How can a small helical protein cover the greasy side chains of exposed strands while also satisfying the polar and charged groups around them? That is the problem this site on ADAMTS-like protein 1 poses for a 70-residue minibinder. All structures and binding outcomes here are computed predictions, untested by experiment.

The target sequence: MEPCLASDGYKQIMPYDLYHPLPRWESSPWTACSTSCGGGIQSRSVSCVEEDMQGTVTATEEWKCLYSPKTAILQPCNTFDCPTWLAQEWSPCTVTCGQGLRYRVVLCIDHRGLHAGGCNPTTKPHIKEECLVTVPCYKSIDTLPVEAKPVWHKQAIELEEEISVTEEPTLLNPGGTPAHWGRLQG

The starting binder: NNSSDESDRDNWIAFNMLFPLVLEALERRDFKSIGVYLGSMRDHAKAVKPRLRAIMEREIAMLERLVAAQ

In the starting model, binder helix 1 lies against the target's Tyr103, Val105 and Lys128, while helix 2 meets its Leu107, Ile109 and the loop from Arg112 to His115. Each variant is built on the running best, initially this design, and compared with it.

With L66F, is predicted binding tightened or loosened? Seemingly neither. Binder Leu66, in helix 3, has no lasting contact with the target, and the larger phenylalanine finds none either, although the pose shifts. Leucine stays.

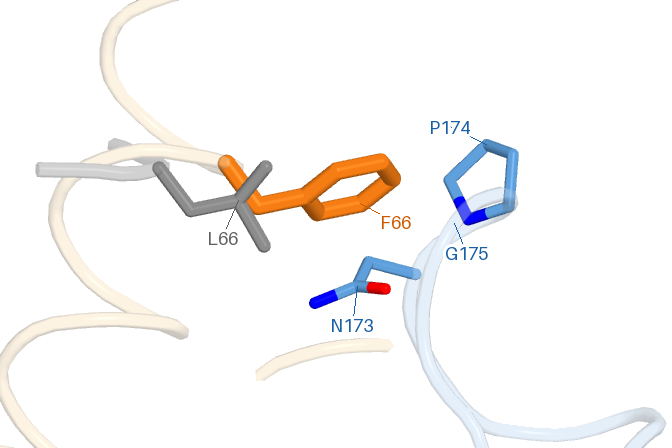
L66F, with the old side chain in gray, the new one in orange, and target residues Asn173, Pro174 and Gly175 in blue. Dashes in these pictures mark polar contacts in a single prediction; only those that persist from model to model count as bonds in the text.

Should we expect S40G to leave binding intact, or change it? Change it for the worse, the prediction says. Ser40 in binder helix 2 only grazes the target's Val106, Leu107 and His115, yet with glycine the binder cannot be placed reliably. Glycine's flexibility may unsettle the helix, and serine is retained.

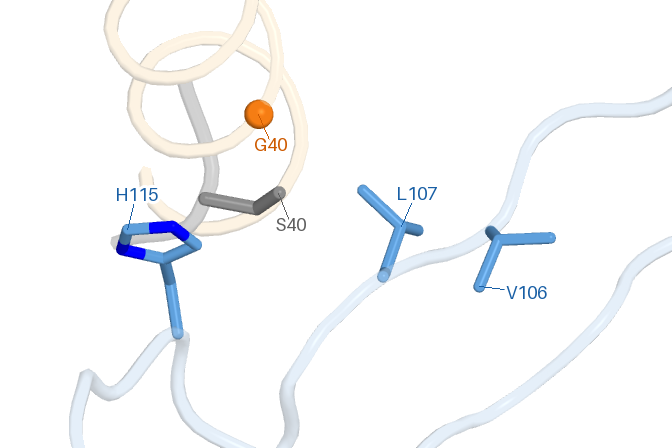
S40G beside target Val106, Leu107 and His115.

Were the binder to carry Y37N, how would it fare against the running best? Likely far worse. Tyr37 in helix 2 rests on the target's Leu107, whereas the variant has no dependable pose and is dropped. A short, polar amide probably cannot replace the ring as a cover for leucine.

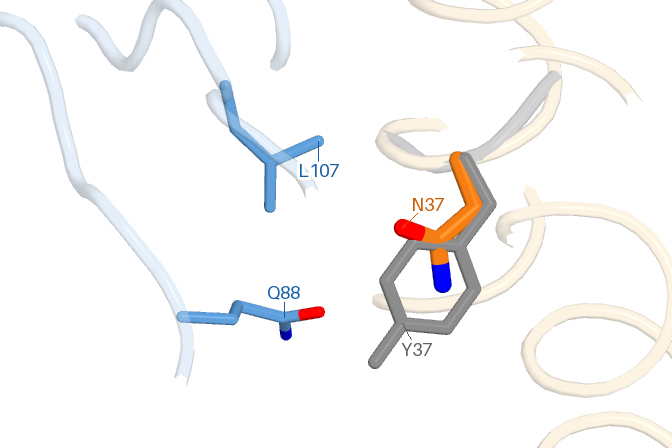
Y37N overlaid on the earlier pose, with target Gln88 and Leu107.

Does F19Y/E59N improve binding, or is it a liability? It is predicted to be a large liability. Binder Phe19 in helix 1 lies against target Pro178, and Glu59 in helix 3 brushes target His180. Adding a hydroxyl to one and taking the charge from the other leaves no credible pose. Neither mutation can be blamed alone, and both are discarded.

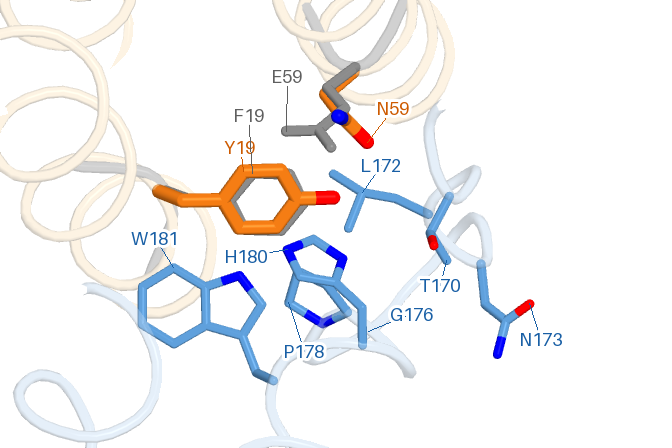
F19Y/E59N overlaid on the earlier pose, near target Pro178, His180 and Trp181.

With M17I/G35R, does the modelled grip tighten or loosen? It loosens, by the look of it. Met17 in helix 1 spans the target's Tyr103, Arg104 and Val105, while Gly35 in helix 2 just reaches its His115. The variant has no trustworthy pose and is set aside. Branched isoleucine may lack methionine's reach, or arginine may crowd the target loop.

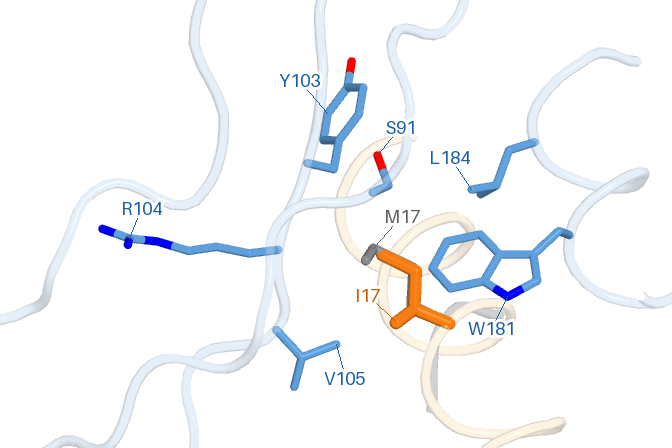
M17I among target residues including Tyr103, Arg104 and Val105.

Would P20G leave predicted binding intact, or change it? Change it, and greatly for the better. Pro20 in helix 1 makes no stable contact, while glycine lightly touches the target's Ala179, His180 and Arg183. The pose shifts, bringing binder Ile13, Met17 and Leu21 against target Leu184, Trp181 and His180, respectively. Proline interrupts a helix's backbone hydrogen bonds, so its removal plausibly lets this helix settle. This variant becomes the running best.

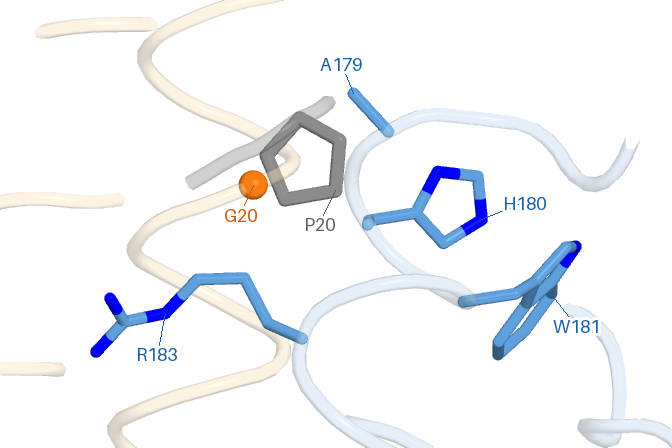
P20G with target Ala179, His180, Trp181 and Arg183.

How would a binder carrying I13V compare with that design? Likely on par. Ile13 in helix 1 touches target Tyr103 and Leu184, and the shorter valine keeps only Tyr103. Other binder contacts with target His180 and Arg183 also lapse as the pose shifts, apparently at little cost. Isoleucine remains.

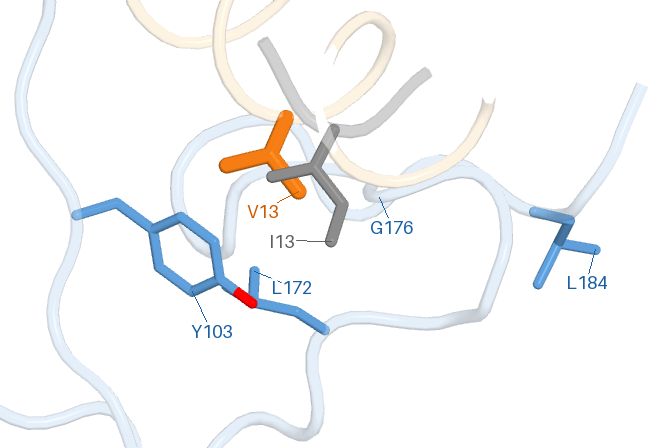
I13V with target Tyr103, Leu172, Gly176 and Leu184.

Is D43N an improvement or a liability? A severe liability, as modelled. Asp43 in binder helix 2 hydrogen-bonds to the target's His115, and asparagine yields no convincing pose. The two side chains are nearly the same size, which suggests that the negative charge matters. Aspartate is kept.

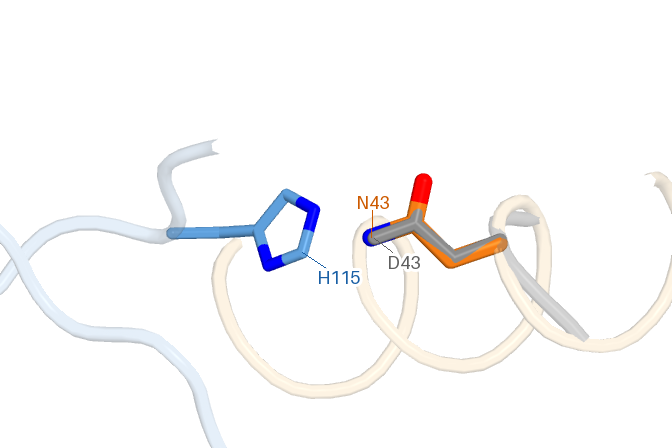
D43N overlaid on the earlier pose, with target His115.

With R51K, is computed binding tighter or looser? Seemingly neither. The swap preserves a positive charge in helix 3, and though the pose moves, neither side chain steadily engages the target. The running best stands.

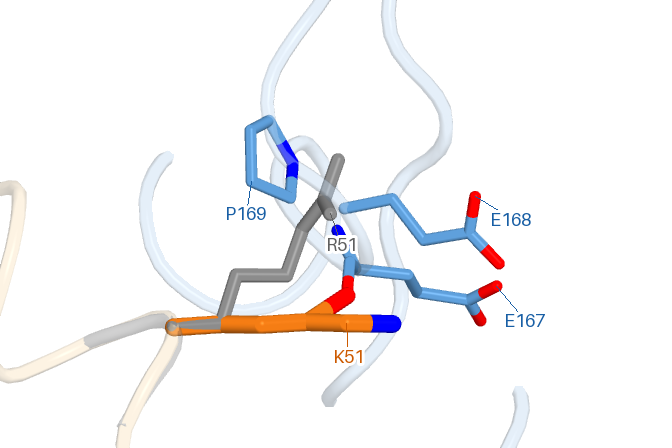
R51K with the old binder overlaid on the new pose, near target Glu167, Glu168 and Pro169.

Should we expect D43S to preserve binding, or change it? The prediction is a change much for the worse. Like aspartate, serine hydrogen-bonds to target His115, but the pose shifts and binder Ile13, Asn16 and Leu21 lose their packing against target Leu184, Arg183 and His180. A hydrogen bond alone seems insufficient. Both neutral replacements point to a need for the carboxylate, and Asp43 stays.

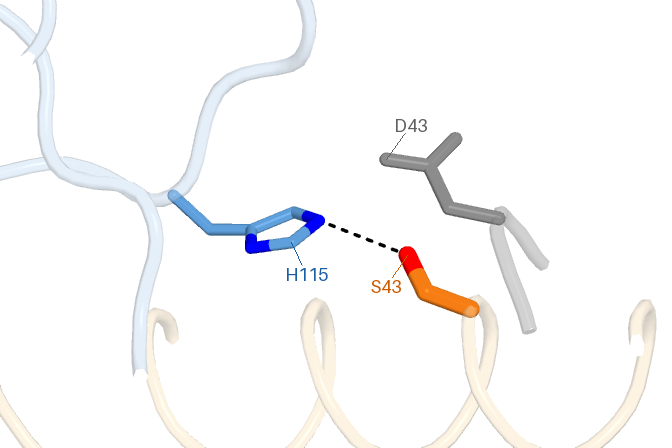
D43S beside target His115.

Were the binder to carry L21N/G39D, how would it fare? Likely far worse than the running best. Leu21 in helix 1 sits against target Val105 and His180, and the backbone of Gly39 in helix 2 hydrogen-bonds to target His115. The variant finds no reliable placement and is dropped. Lost hydrophobic contact, crowding where glycine allowed a close approach, or both could be responsible.

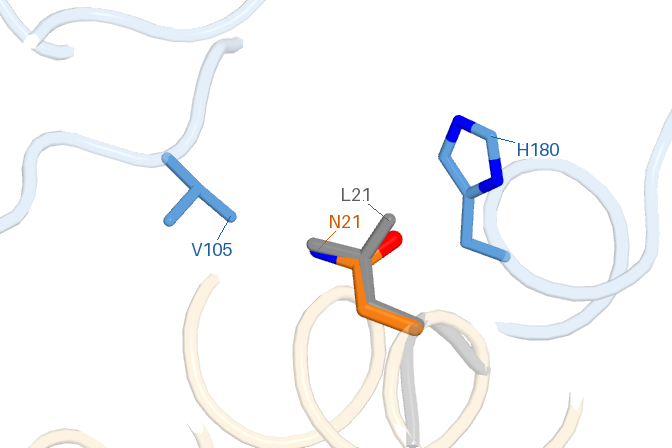
L21N overlaid on the earlier pose, with target Val105 and His180.

Does A14V/I55R help or hinder? It improves predicted binding. In helix 1, Ala14 only skims target Val105, whereas valine nestles against both Val105 and Ile127. In helix 3, Ile55 hardly reaches target Glu162, whereas arginine forms a salt bridge with it and leans on Pro169. As the pose adjusts, binder Asp10 trades contact with target Ile127 for packing and a hydrogen bond with Tyr103, and binder Ile13 leaves target Leu184. Fuller packing and charge pairing may both contribute, but their shares cannot be separated. The pair is carried forward in the new running best.

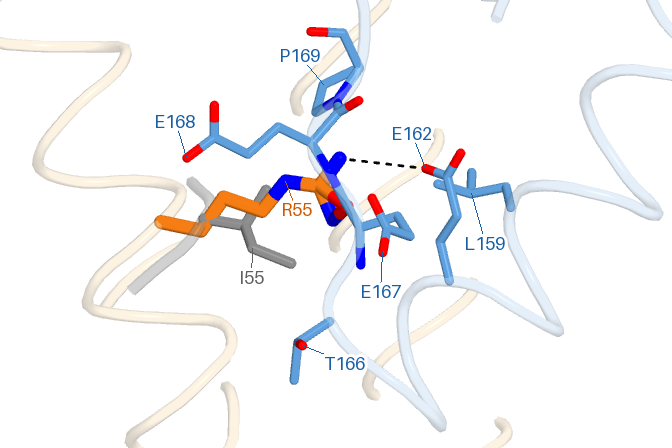
I55R with target residues including Glu162, Thr166 and Pro169.

With N16L/L18P, is modelled binding tightened or loosened? Greatly loosened, by the look of it. In helix 1, Asn16 has no steady partner and Leu18 rests on target Val105. The variant adopts a different pose, where Leu16 meets target Pro92 and Pro18 holds nothing. Proline may distort the helix, though its effect is not isolated. Neither mutation is kept.

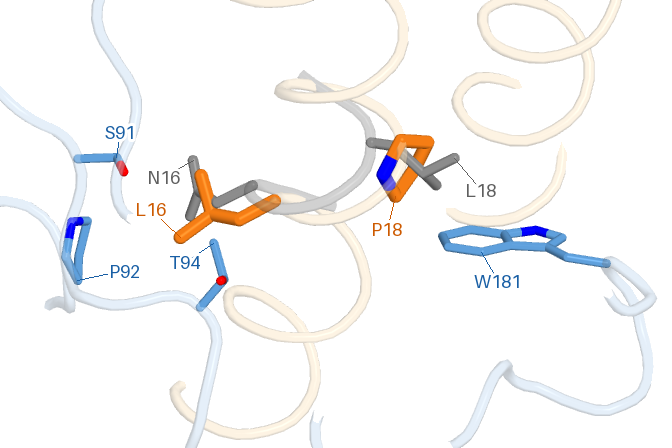
N16L/L18P with the old binder overlaid on the new pose, near target Ser91, Pro92, Thr94 and Trp181.

Should N11H leave predicted binding intact, or change it? Leave it intact. Neither asparagine nor histidine at this helix 1 position holds on to the target. In the shifted pose, binder Glu6 moves its salt bridge from target Lys128 to Lys124 and touches Ile127, apparently an even trade. Asn11 remains.

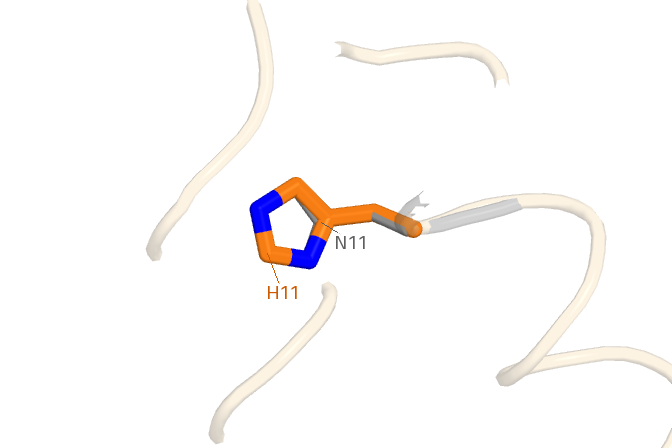
N11H, with no target residue close enough to draw.

How would F15S fare relative to the running best? Likely about the same. Helix 1 loses a large ring, but neither it nor serine has a lasting target contact. The pose shifts and binder Val36 picks up target His115 without evident benefit, so phenylalanine stays.

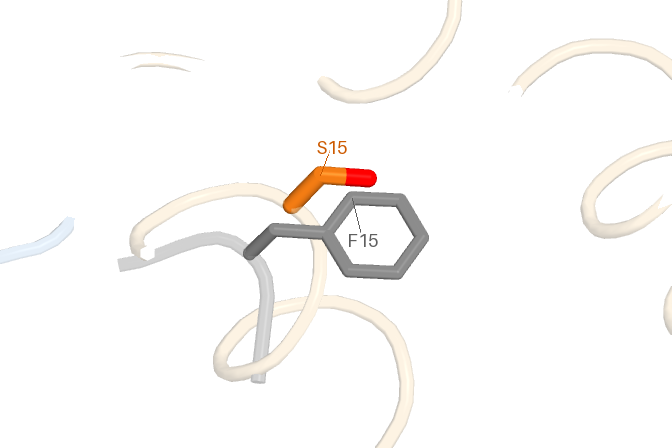
F15S, with no target residue near enough to show.

Does F19Y/R51K improve binding, or is it a liability? Neither; it is predicted to be neutral and is not adopted. Binder Phe19 now lacks a steady contact, as does tyrosine, while Lys51 gives up the contact that Arg51 now makes with target Thr166. Tolerance of Tyr19 casts suspicion on E59N in the earlier pair, but only tentatively, since Phe19 touches the target in that earlier pose.

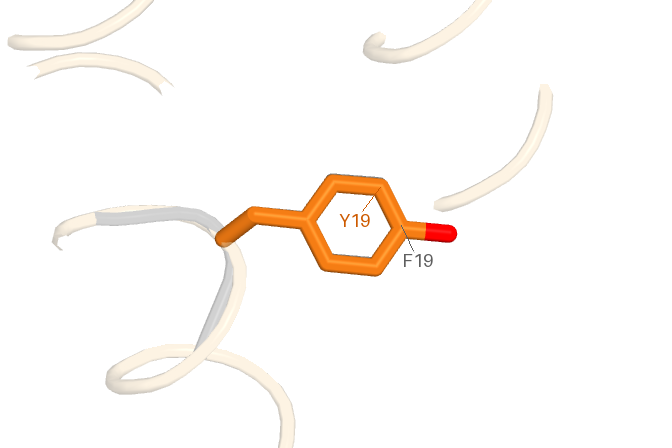
F19Y with the old binder overlaid on the new pose and no target residue close enough to draw.

With I13V/S33A, is expected binding tightened or loosened? Seemingly neither. Isoleucine and valine at binder position 13 both lie against target Tyr103, and position 33 in helix 2 has no consistent contact as serine or alanine. The running best is unchanged.

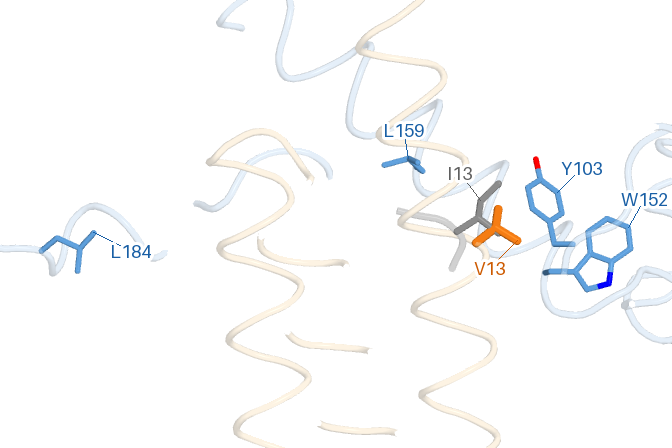
I13V with target Tyr103, Trp152, Leu159 and Leu184.

The best design overall carries A14V/P20G/I55R. Its interface is modelled with confidence, and it is predicted to be far better than the start.

Its sequence: NNSSDESDRDNWIVFNMLFGLVLEALERRDFKSIGVYLGSMRDHAKAVKPRLRARMEREIAMLERLVAAQ

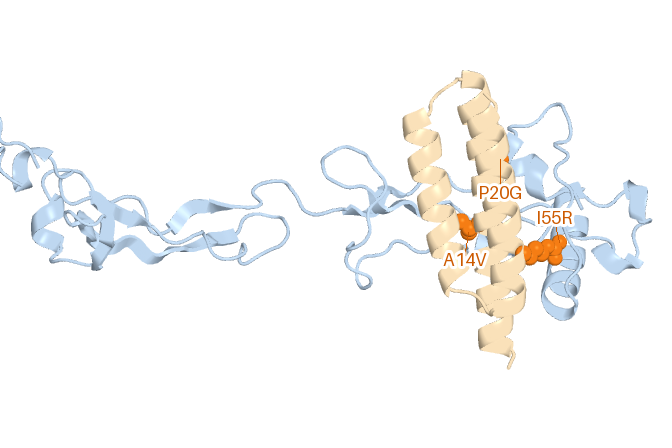
The final complex, with the target in pale blue, the binder in pale orange and the side chains changed by A14V/P20G/I55R as orange spheres.

The predictions favor a binder with hydrophobic side chains over the target's strands and matched polar groups around them. On helix 1, Ile13 (or valine), Val14, Met17, Leu18 and Leu21 cover the patch around target Tyr103 and Val105. On helix 2, Val36 and the aromatic Tyr37 cover target Leu107, while the Gly39 backbone and the Asp43 carboxylate hold target His115. Binder Glu6 and Asp10 pair with target Lys128, and binder Arg9 and Arg55 with target Glu160 and Glu162.

The substitutions tried at binder positions 11, 15, 33, 51 and 66 make little difference. The predictions argue against proline within helix 1, glycine at 40, a small polar residue at 37 and a neutral one at 43. They also disfavor M17I/G35R, L21N/G39D and F19Y/E59N, though only as pairs.